The target was Tae4, a type VI secretion system amidase effector from Chryseobacterium, with the sequence: MSFKGVKCWEKHKDGFKHILRAQELADWIYMHPEIFGNRLKLERKKYPKMGNKSFKNGKGIIFIKDGWSGGTDHIDIWNGISLKGGDALDYLWRGTEIWFWALI

The starting design was an 82-residue helical minibinder with the sequence: SDEQRRFGILQRAAGVERRVAEELRRAGRSPEEVRRRGAEAMLRQLLAELGPFLARKLGQPPPRTAPELRASFIEWIRRIRQ

Structure prediction before any mutation:
């Protein structure tokens, strides 16, 4: 399963067929801390060894930049152990930048 | 799946905010009014769609405010299993 976190919109009354990209949704979530809380931003250049253990103490929304094949972004739910959308834990090790909203 | 439904709901709320904000900017409204009314429309959409979803999952009344929505969302995240 793709972990891009973004799917094409169904056709609907506003006429759009395209879905927000993962980056666009992550930007929107960042704009609304009254709902989602504050963003933790980790850059690979500063934290070369960040991975799944870096986030083991929380649950929430995670955004992974360039973690997918071909440099594609991904947004998903982090349950403290793994991505909710699957078993692709190596994406946390590949991402150049990770945003995390520790809701728990 | 629940994950797909959840992100679809968020994407629709974000889309409402963008659309309302753009309409108000075109109408020449102040940046403050654009932000405020865009956020109000977005929150209404989010409460209408995410609220009932969370209420059903938690067995609780739907949230009616942003703080209640956040609390319900946190509780649902707490219950998520792999």
């Amino acid at each position: 399963m793709s972990f891009k976190g973004v799917k094409c919109w169904e056709k609907h009354k506003d006429g759009f067929k395209h879905i927000l990209r993962a980056q666009e949704l992550a930007d929107w979530i960042y704009m609304h801390p009254e709902i989602f809380g504050n963003r933790l931003k980790l850059e690979r250049k500063k934290y070369p060894k960040m991975g799944n253990k870096s986030f083991k103490n929380g649950k929430g929304i995670i955004f992974i930049k360039d973690g997918w094949s071909g440099g594609t972004d991904h947004i998903d739910i982090w349950n403290g152990i793994s991505l909710k959308g699957g078993d692709a834990l190596d994406y946390l090790w590949r991402g150049t930048e990770i945003w995390f909203w520790a809701l728990i | 799946s629940d994950e797909q439904r959840r992100f679809g709901i968020l994407q629709r709320a974000a889309g409402v905010e963008r659309r309302v904000a753009e309409e108000l900017r075109r109408a020449g409204r102040s940046p403050e009014e654009v932000r405020r009314r865009g956020a109000e429309a977005m929150l209404r959409q989010l409460l209408a769609e995410l609220g009932p979803f969370l209420a059903r999952k938690l067995g609780q009344p739907p949230p009616r405010t942003a703080p209640e929505l956040r609390a319900s969302f946190i509780e649902w995240i707490r219950r998520i299993r792999q």

The site on Tae4 combined a largely hydrophobic helical surface (Leu25, Trp28, Ile35 and Phe36) with strand residues including Ile61, Ile75, Ile77, Leu103 and Ile104. The binder's first helix laid Phe7 across both regions and set Leu10, Ala13, Ala14 and Glu17 against target Trp28. Its second helix covered target Ile35, and its third ran from there towards the strands. All structures and binding effects described here were computed, and none was measured. Each candidate was compared with the reference, the best design up to that point.

The first candidate carried Arg81Pro, in the binder's C-terminal loop, and its predicted affinity increased. The arginine's backbone hydrogen bond to target Lys84 disappeared, and the proline only grazed target Asn79. Next door, however, binder Gln82 gained contacts with target Lys59 and Ile81 and a hydrogen bond to the Asn79 backbone. Proline restricts the main chain and may have steered the tail into this position. The candidate became the reference.

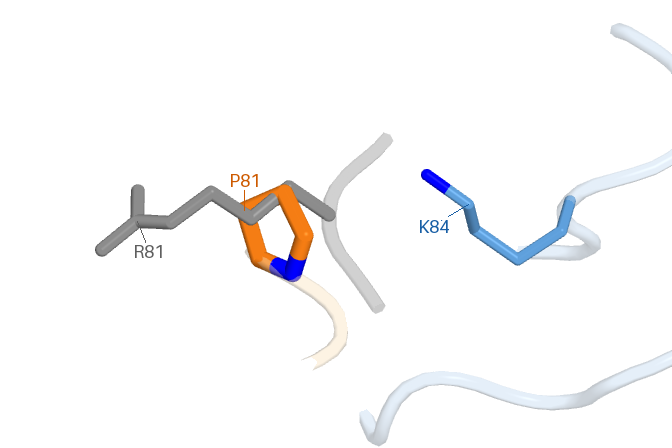
Arg81Pro is shown near target Lys84, with the old side chain in gray, the new one in orange and the target in blue. These views use one predicted model apiece and draw its polar contacts as dashes; the discussion ignores those that don't recur across predictions.

Arg78Thr, in the third helix, decreased predicted affinity. Threonine kept both the backbone hydrogen bond to target Lys59 and the contact with target Ile104. The cost may have arisen elsewhere, since binder Arg6 parted from target Ile77 and binder Gln82 from target Lys59.

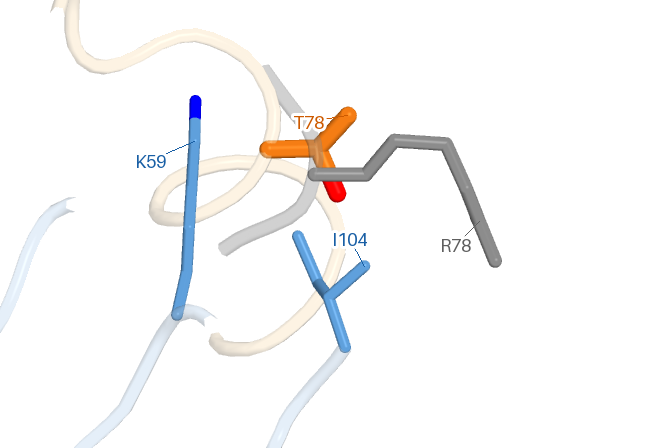
Arg78Thr is shown with target Lys59 and Ile104.

With Ile77Val, in the same binder helix, predicted affinity was essentially unchanged. Valine, one carbon smaller, still rested against target Lys59, Leu103 and Ile104 but no longer reached target Ile77, a contact that therefore seemed dispensable. The reference kept its isoleucine.

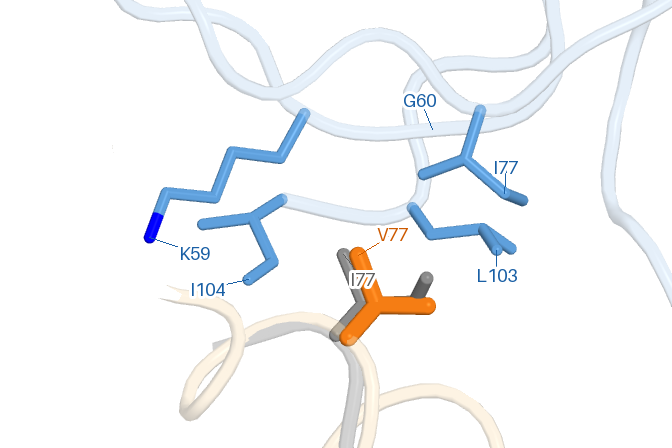
Binder Ile77Val is shown among target Lys59, Gly60, Ile77, Leu103 and Ile104.

Ile74Gln, one turn earlier, made little difference to predicted affinity and was not retained. Glutamine preserved the isoleucine's contact with target Leu103 and added a hydrogen bond to that residue's backbone. The new bond may only have repaid the cost of taking a polar group out of water.

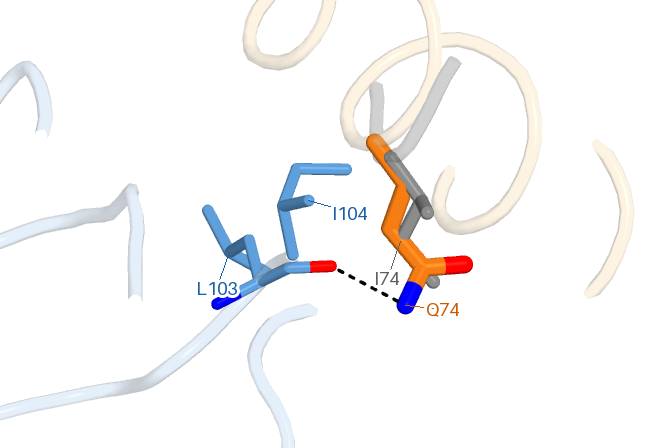
Ile74Gln is drawn beside target Leu103 and Ile104.

The swap Leu46Val, in the second helix, caused a large decrease in predicted affinity. Leucine had leaned on target Ile35, whereas valine made no lasting target contact, and binder Leu69 met Ile35 instead. Valine is shorter and, being branched near the backbone, less suited to a helix, so both lost reach and poorer helix packing could have contributed.

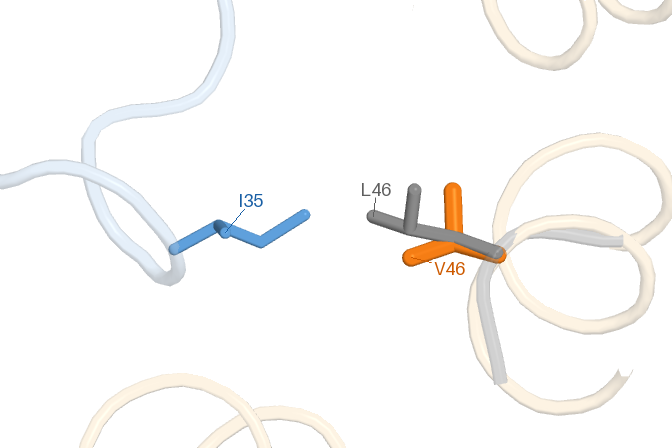
Leu46Val is shown with target Ile35.

Glu17Arg and Arg18Ser were introduced together in the first helix, and predicted affinity decreased sharply. In the reference, Glu17 had hydrogen-bonded to target Trp28 and His32, while Arg18 had touched target Leu20 and formed a salt bridge with target Glu24. The candidate could not be placed reliably on the target. Either the loss of a hydrogen-bond acceptor or the loss of the salt bridge might have been responsible.

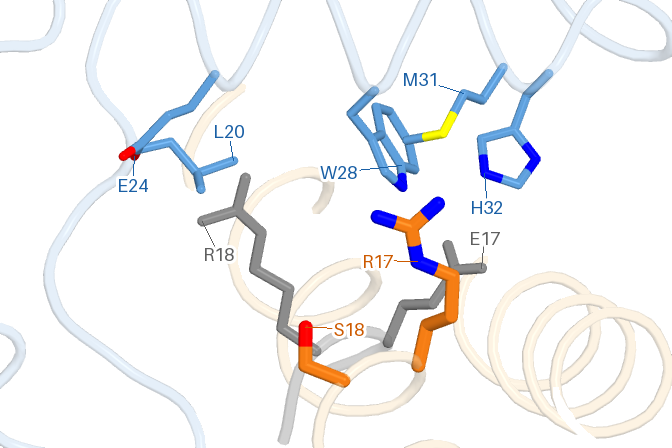
Glu17Arg and Arg18Ser are shown with target Leu20, Glu24, Trp28, Met31 and His32.

Pairing Leu43Tyr in the second helix with Arg70Lys in the third decreased predicted affinity greatly. Where leucine had only brushed target Ile35, tyrosine lay against Glu34 and Ile35 and hydrogen-bonded to Glu34. Lysine still touched target Ile35 but lacked the arginine's hydrogen bonds to the backbone of Ile35 and Phe36, and binder Met42 and Leu46 both lost contact with Ile35. Arginine's broad guanidinium group can bridge neighbouring carbonyls, which may have mattered, although the two swaps were not separated.

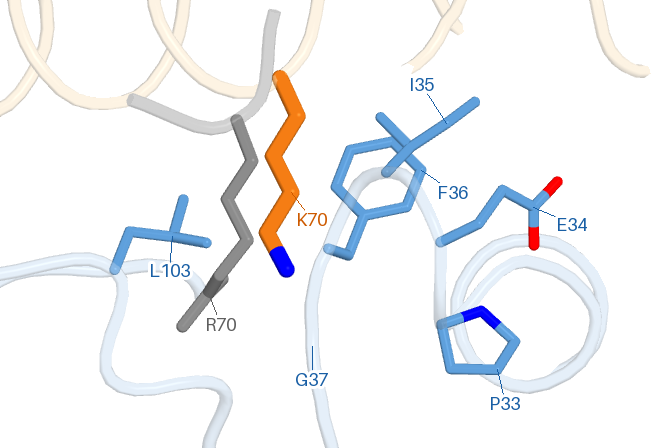
Arg70Lys is drawn with target Pro33 through Gly37 and Leu103.

The candidate with Leu10Pro and Phe73Ile showed a steep decrease in predicted affinity. Leu10, in the first helix, had contacted target Trp28 and Phe36, and Phe73, in the third, had contacted target Phe36, Ile61 and Leu103. No dependable binding mode emerged after the swaps. A proline within a helix breaks its backbone hydrogen bonding and was a plausible cause, but the isoleucine could also have played a part.

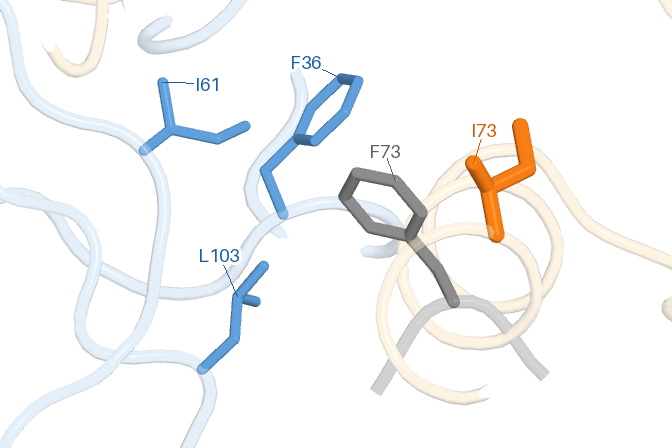
Phe73Ile is overlaid on the reference pose beside target Phe36, Ile61 and Leu103.

Gly8Asp with Ile77Phe left predicted affinity about level, and neither swap was kept. Glycine, in the first helix, had skimmed target Phe3, and aspartate found no steady partner. Phenylalanine retained the isoleucine's contacts with target Lys59, Ile77, Leu103 and Ile104 and added Gly60. Together with the valine result, this suggested that binder position 77 accepted hydrophobic side chains of various sizes.

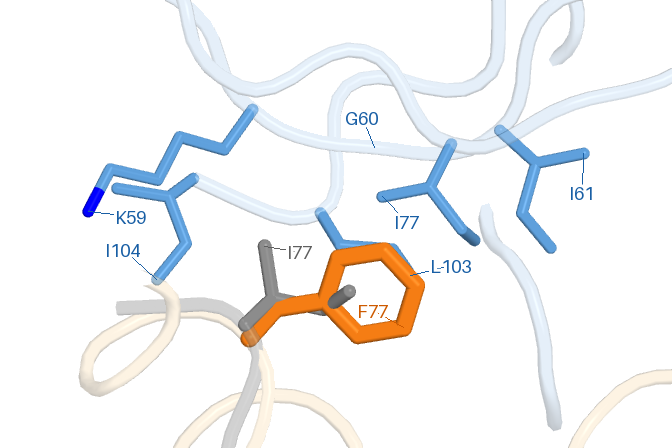
Binder Ile77Phe is shown among target Lys59, Gly60, Ile61, Ile77, Leu103 and Ile104.

Glu17Lys, made alone, strongly decreased predicted affinity. The glutamate's carboxylate had been well suited to accepting hydrogen bonds from the ring NH groups of target Trp28 and His32, which a charged lysine cannot do. The candidate had no trustworthy bound arrangement to inspect, but the single swap showed that the prediction was sensitive to position 17 itself.

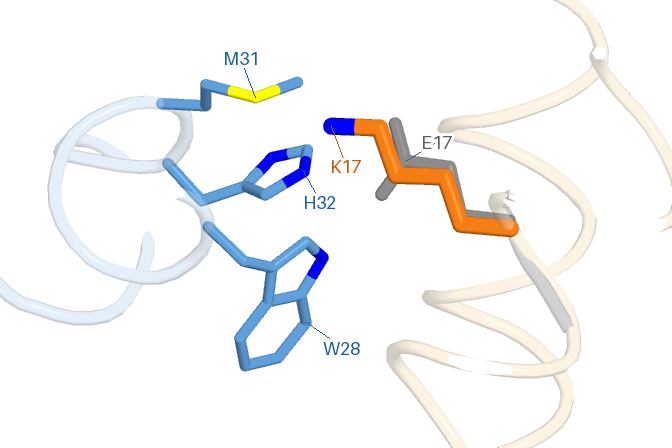
Glu17Lys is overlaid on the reference pose with target Trp28, Met31 and His32.

After Gly8Ile, predicted affinity stayed much the same, and the reference stood. The glycine's marginal contact with target Phe3 gave way to no persistent contact at all. As with aspartate, the added side chain apparently lay outside the working interface.

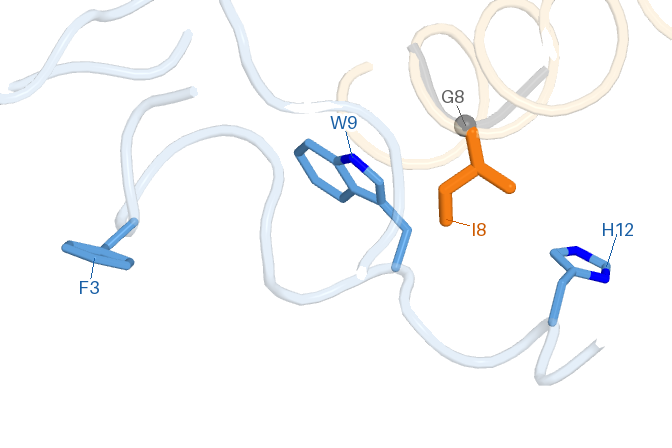
Gly8Ile is shown with target Phe3, Trp9 and His12.

Leu10Trp and Ala13Val, both in the first helix, produced a large decrease in predicted affinity. Both original residues had sat against target Trp28, with Leu10 also reaching Phe36, and the altered binder's position on the target was left uncertain. Enlarging two side chains on this closely fitted face probably crowded Trp28, though the share of each swap remained unknown.

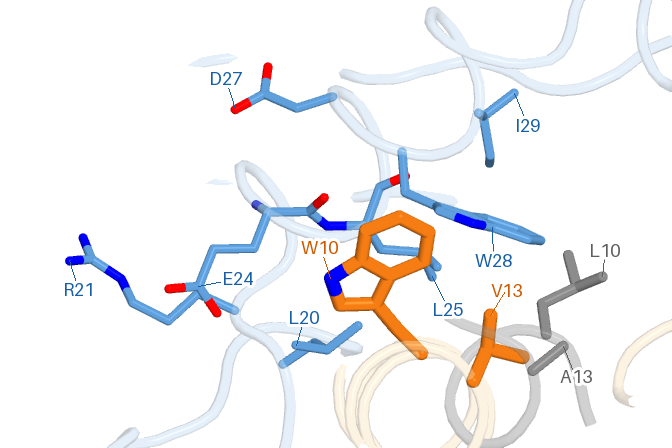
Leu10Trp and Ala13Val are overlaid on the reference pose near target residues including Glu24, Leu25, Trp28 and Ile29.

Arg18Trp had no appreciable effect on predicted affinity and was not adopted. The contact with target Leu20 and the salt bridge to Glu24 were exchanged for packing against target Phe3. Either the salt bridge contributed little or the aromatic contact compensated for it. Together with Glu17Lys, this pointed to position 17 as the likelier source of the loss when positions 17 and 18 had changed together.

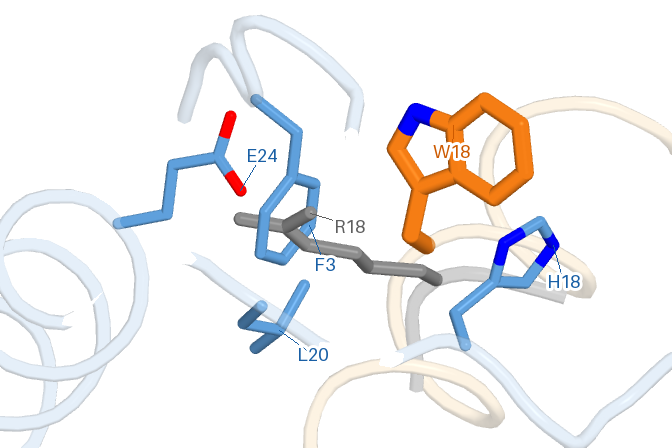
Arg18Trp is drawn with target Phe3, His18, Leu20 and Glu24.

When Glu17Pro was combined with Leu43Ala, predicted affinity decreased markedly. The reference had used Glu17 for hydrogen bonds to target Trp28 and His32, with Leu43 at the fringe of target Ile35, whereas the candidate yielded no convincing complex. Proline would remove the carboxylate and strain the first helix, consistent with the other losses at position 17, but an effect of the alanine could not be excluded.

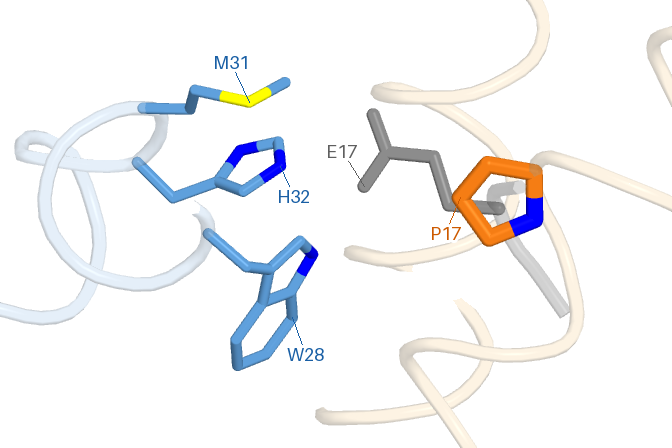
Glu17Pro is overlaid on the reference pose beside target Trp28, Met31 and His32.

Ala66His, in the third helix, brought a decrease in predicted affinity. Histidine made fuller contact with target Glu34 than alanine had. However, binder Arg70 lost its hydrogen bond to the target Phe36 backbone, binder Ile77 left target Leu103, and binder Gln82 lost its bond to the target Asn79 backbone. The larger side chain may have nudged the helix and tail out of position.

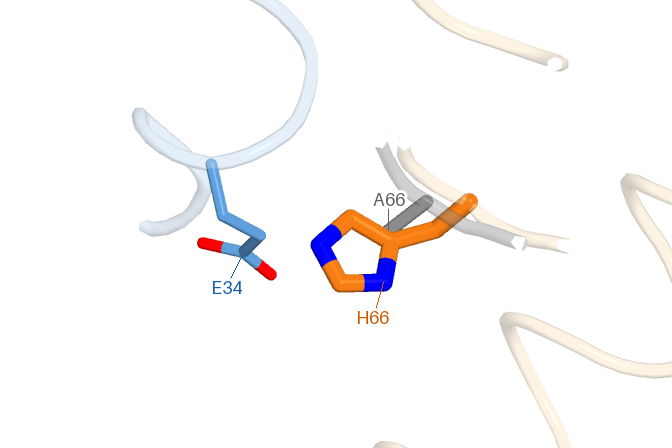
Ala66His is shown next to target Glu34.

Gln11Phe and Phe73Leu together increased predicted affinity. In the first helix, glutamine had contacted target Phe3 and Leu25 and hydrogen-bonded to the Leu20 backbone. Phenylalanine gave up that bond and nestled among target Phe3, Leu20, Arg21 and Leu25, mostly nonpolar surroundings that plausibly suited a ring. Leucine at binder position 73 kept target Phe36 but lost Ile61 and Leu103. Binder Leu69 also replaced Leu46 against target Ile35, and binder Arg6 left target Ile77. Neither swap could be credited alone, and both passed into the new reference.

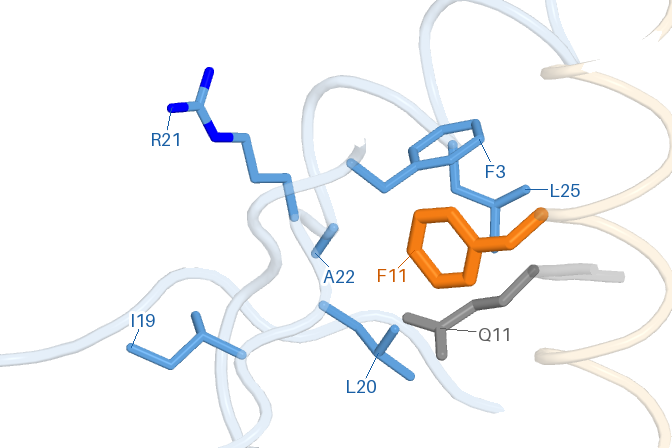
Gln11Phe is shown with target Phe3, Ile19, Leu20, Arg21, Ala22 and Leu25.

With Arg6Phe, in the first helix, predicted affinity increased. Arginine had held no stable target contact in the reference, whereas phenylalanine settled on target Ile61 and Ile77, probably covering these aliphatic strand residues better than a charged side chain could. Binder Leu73 also gained target Leu103, while binder Leu69 lost target Ile35. The swap was retained.

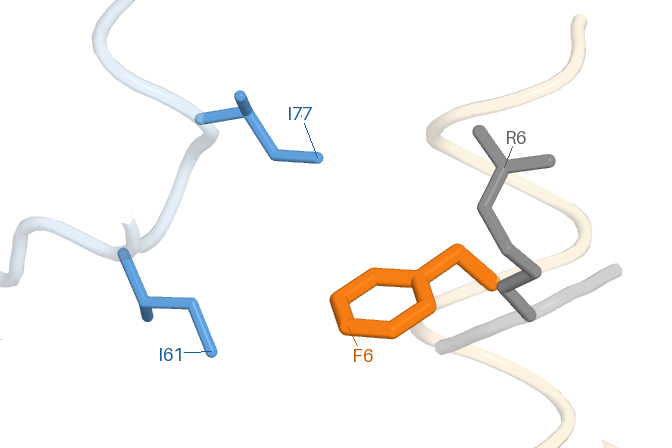
Arg6Phe is shown with target Ile61 and Ile77.

The best design overall thus carried Arg6Phe, Gln11Phe, Phe73Leu and Arg81Pro, with a confidently modelled interface and a large increase in predicted affinity over the start. Its sequence was: SDEQRFFGILFRAAGVERRVAEELRRAGRSPEEVRRRGAEAMLRQLLAELGPFLARKLGQPPPRTAPELRASLIEWIRRIPQ

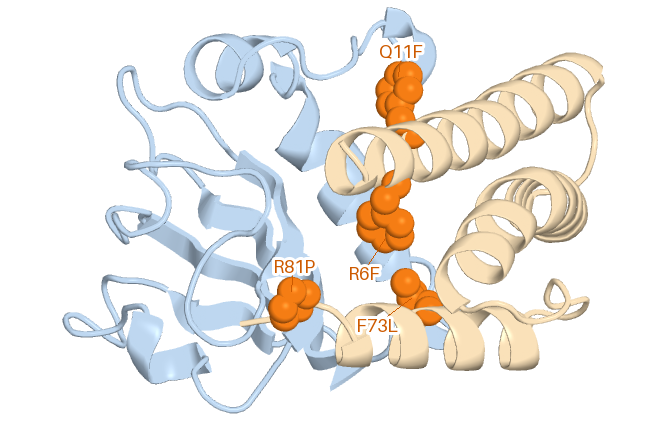
The whole final complex is shown with the target in pale blue, the binder in pale orange and the side chains that differ from the start as orange spheres.

Taken together, the predictions favored a broad hydrophobic face held by a few well-placed hydrogen bonds. On the binder's first helix, this meant aromatic residues at positions 6 and 7 over target Ile61 and Ile77, leucine at 10 and small residues at 13 and 14 against target Trp28, and glutamate at 17 for target Trp28 and His32. Binder Met42 and Arg70 engaged the region around target Ile35, the arginine through backbone hydrogen bonds, and proline at 81 suited the tail. Positions 7, 14 and 42 were never varied, so their roles rested on contacts alone. Phenylalanine at 11 was favored jointly with leucine at 73, and leucine was preferred to valine at 46, although neither Phe11 nor Leu46 was among the final model's contacts, so direct packing did not fully explain those preferences.

Binder positions 8, 18, 74 and 77 each tolerated change without benefit. The predictions disfavored a positive charge at 17, threonine at 78 and histidine at 66, along with candidates that put proline in the first helix, added bulk against target Trp28 or gained a peripheral contact while giving up the hydrogen bonds of binder Arg70.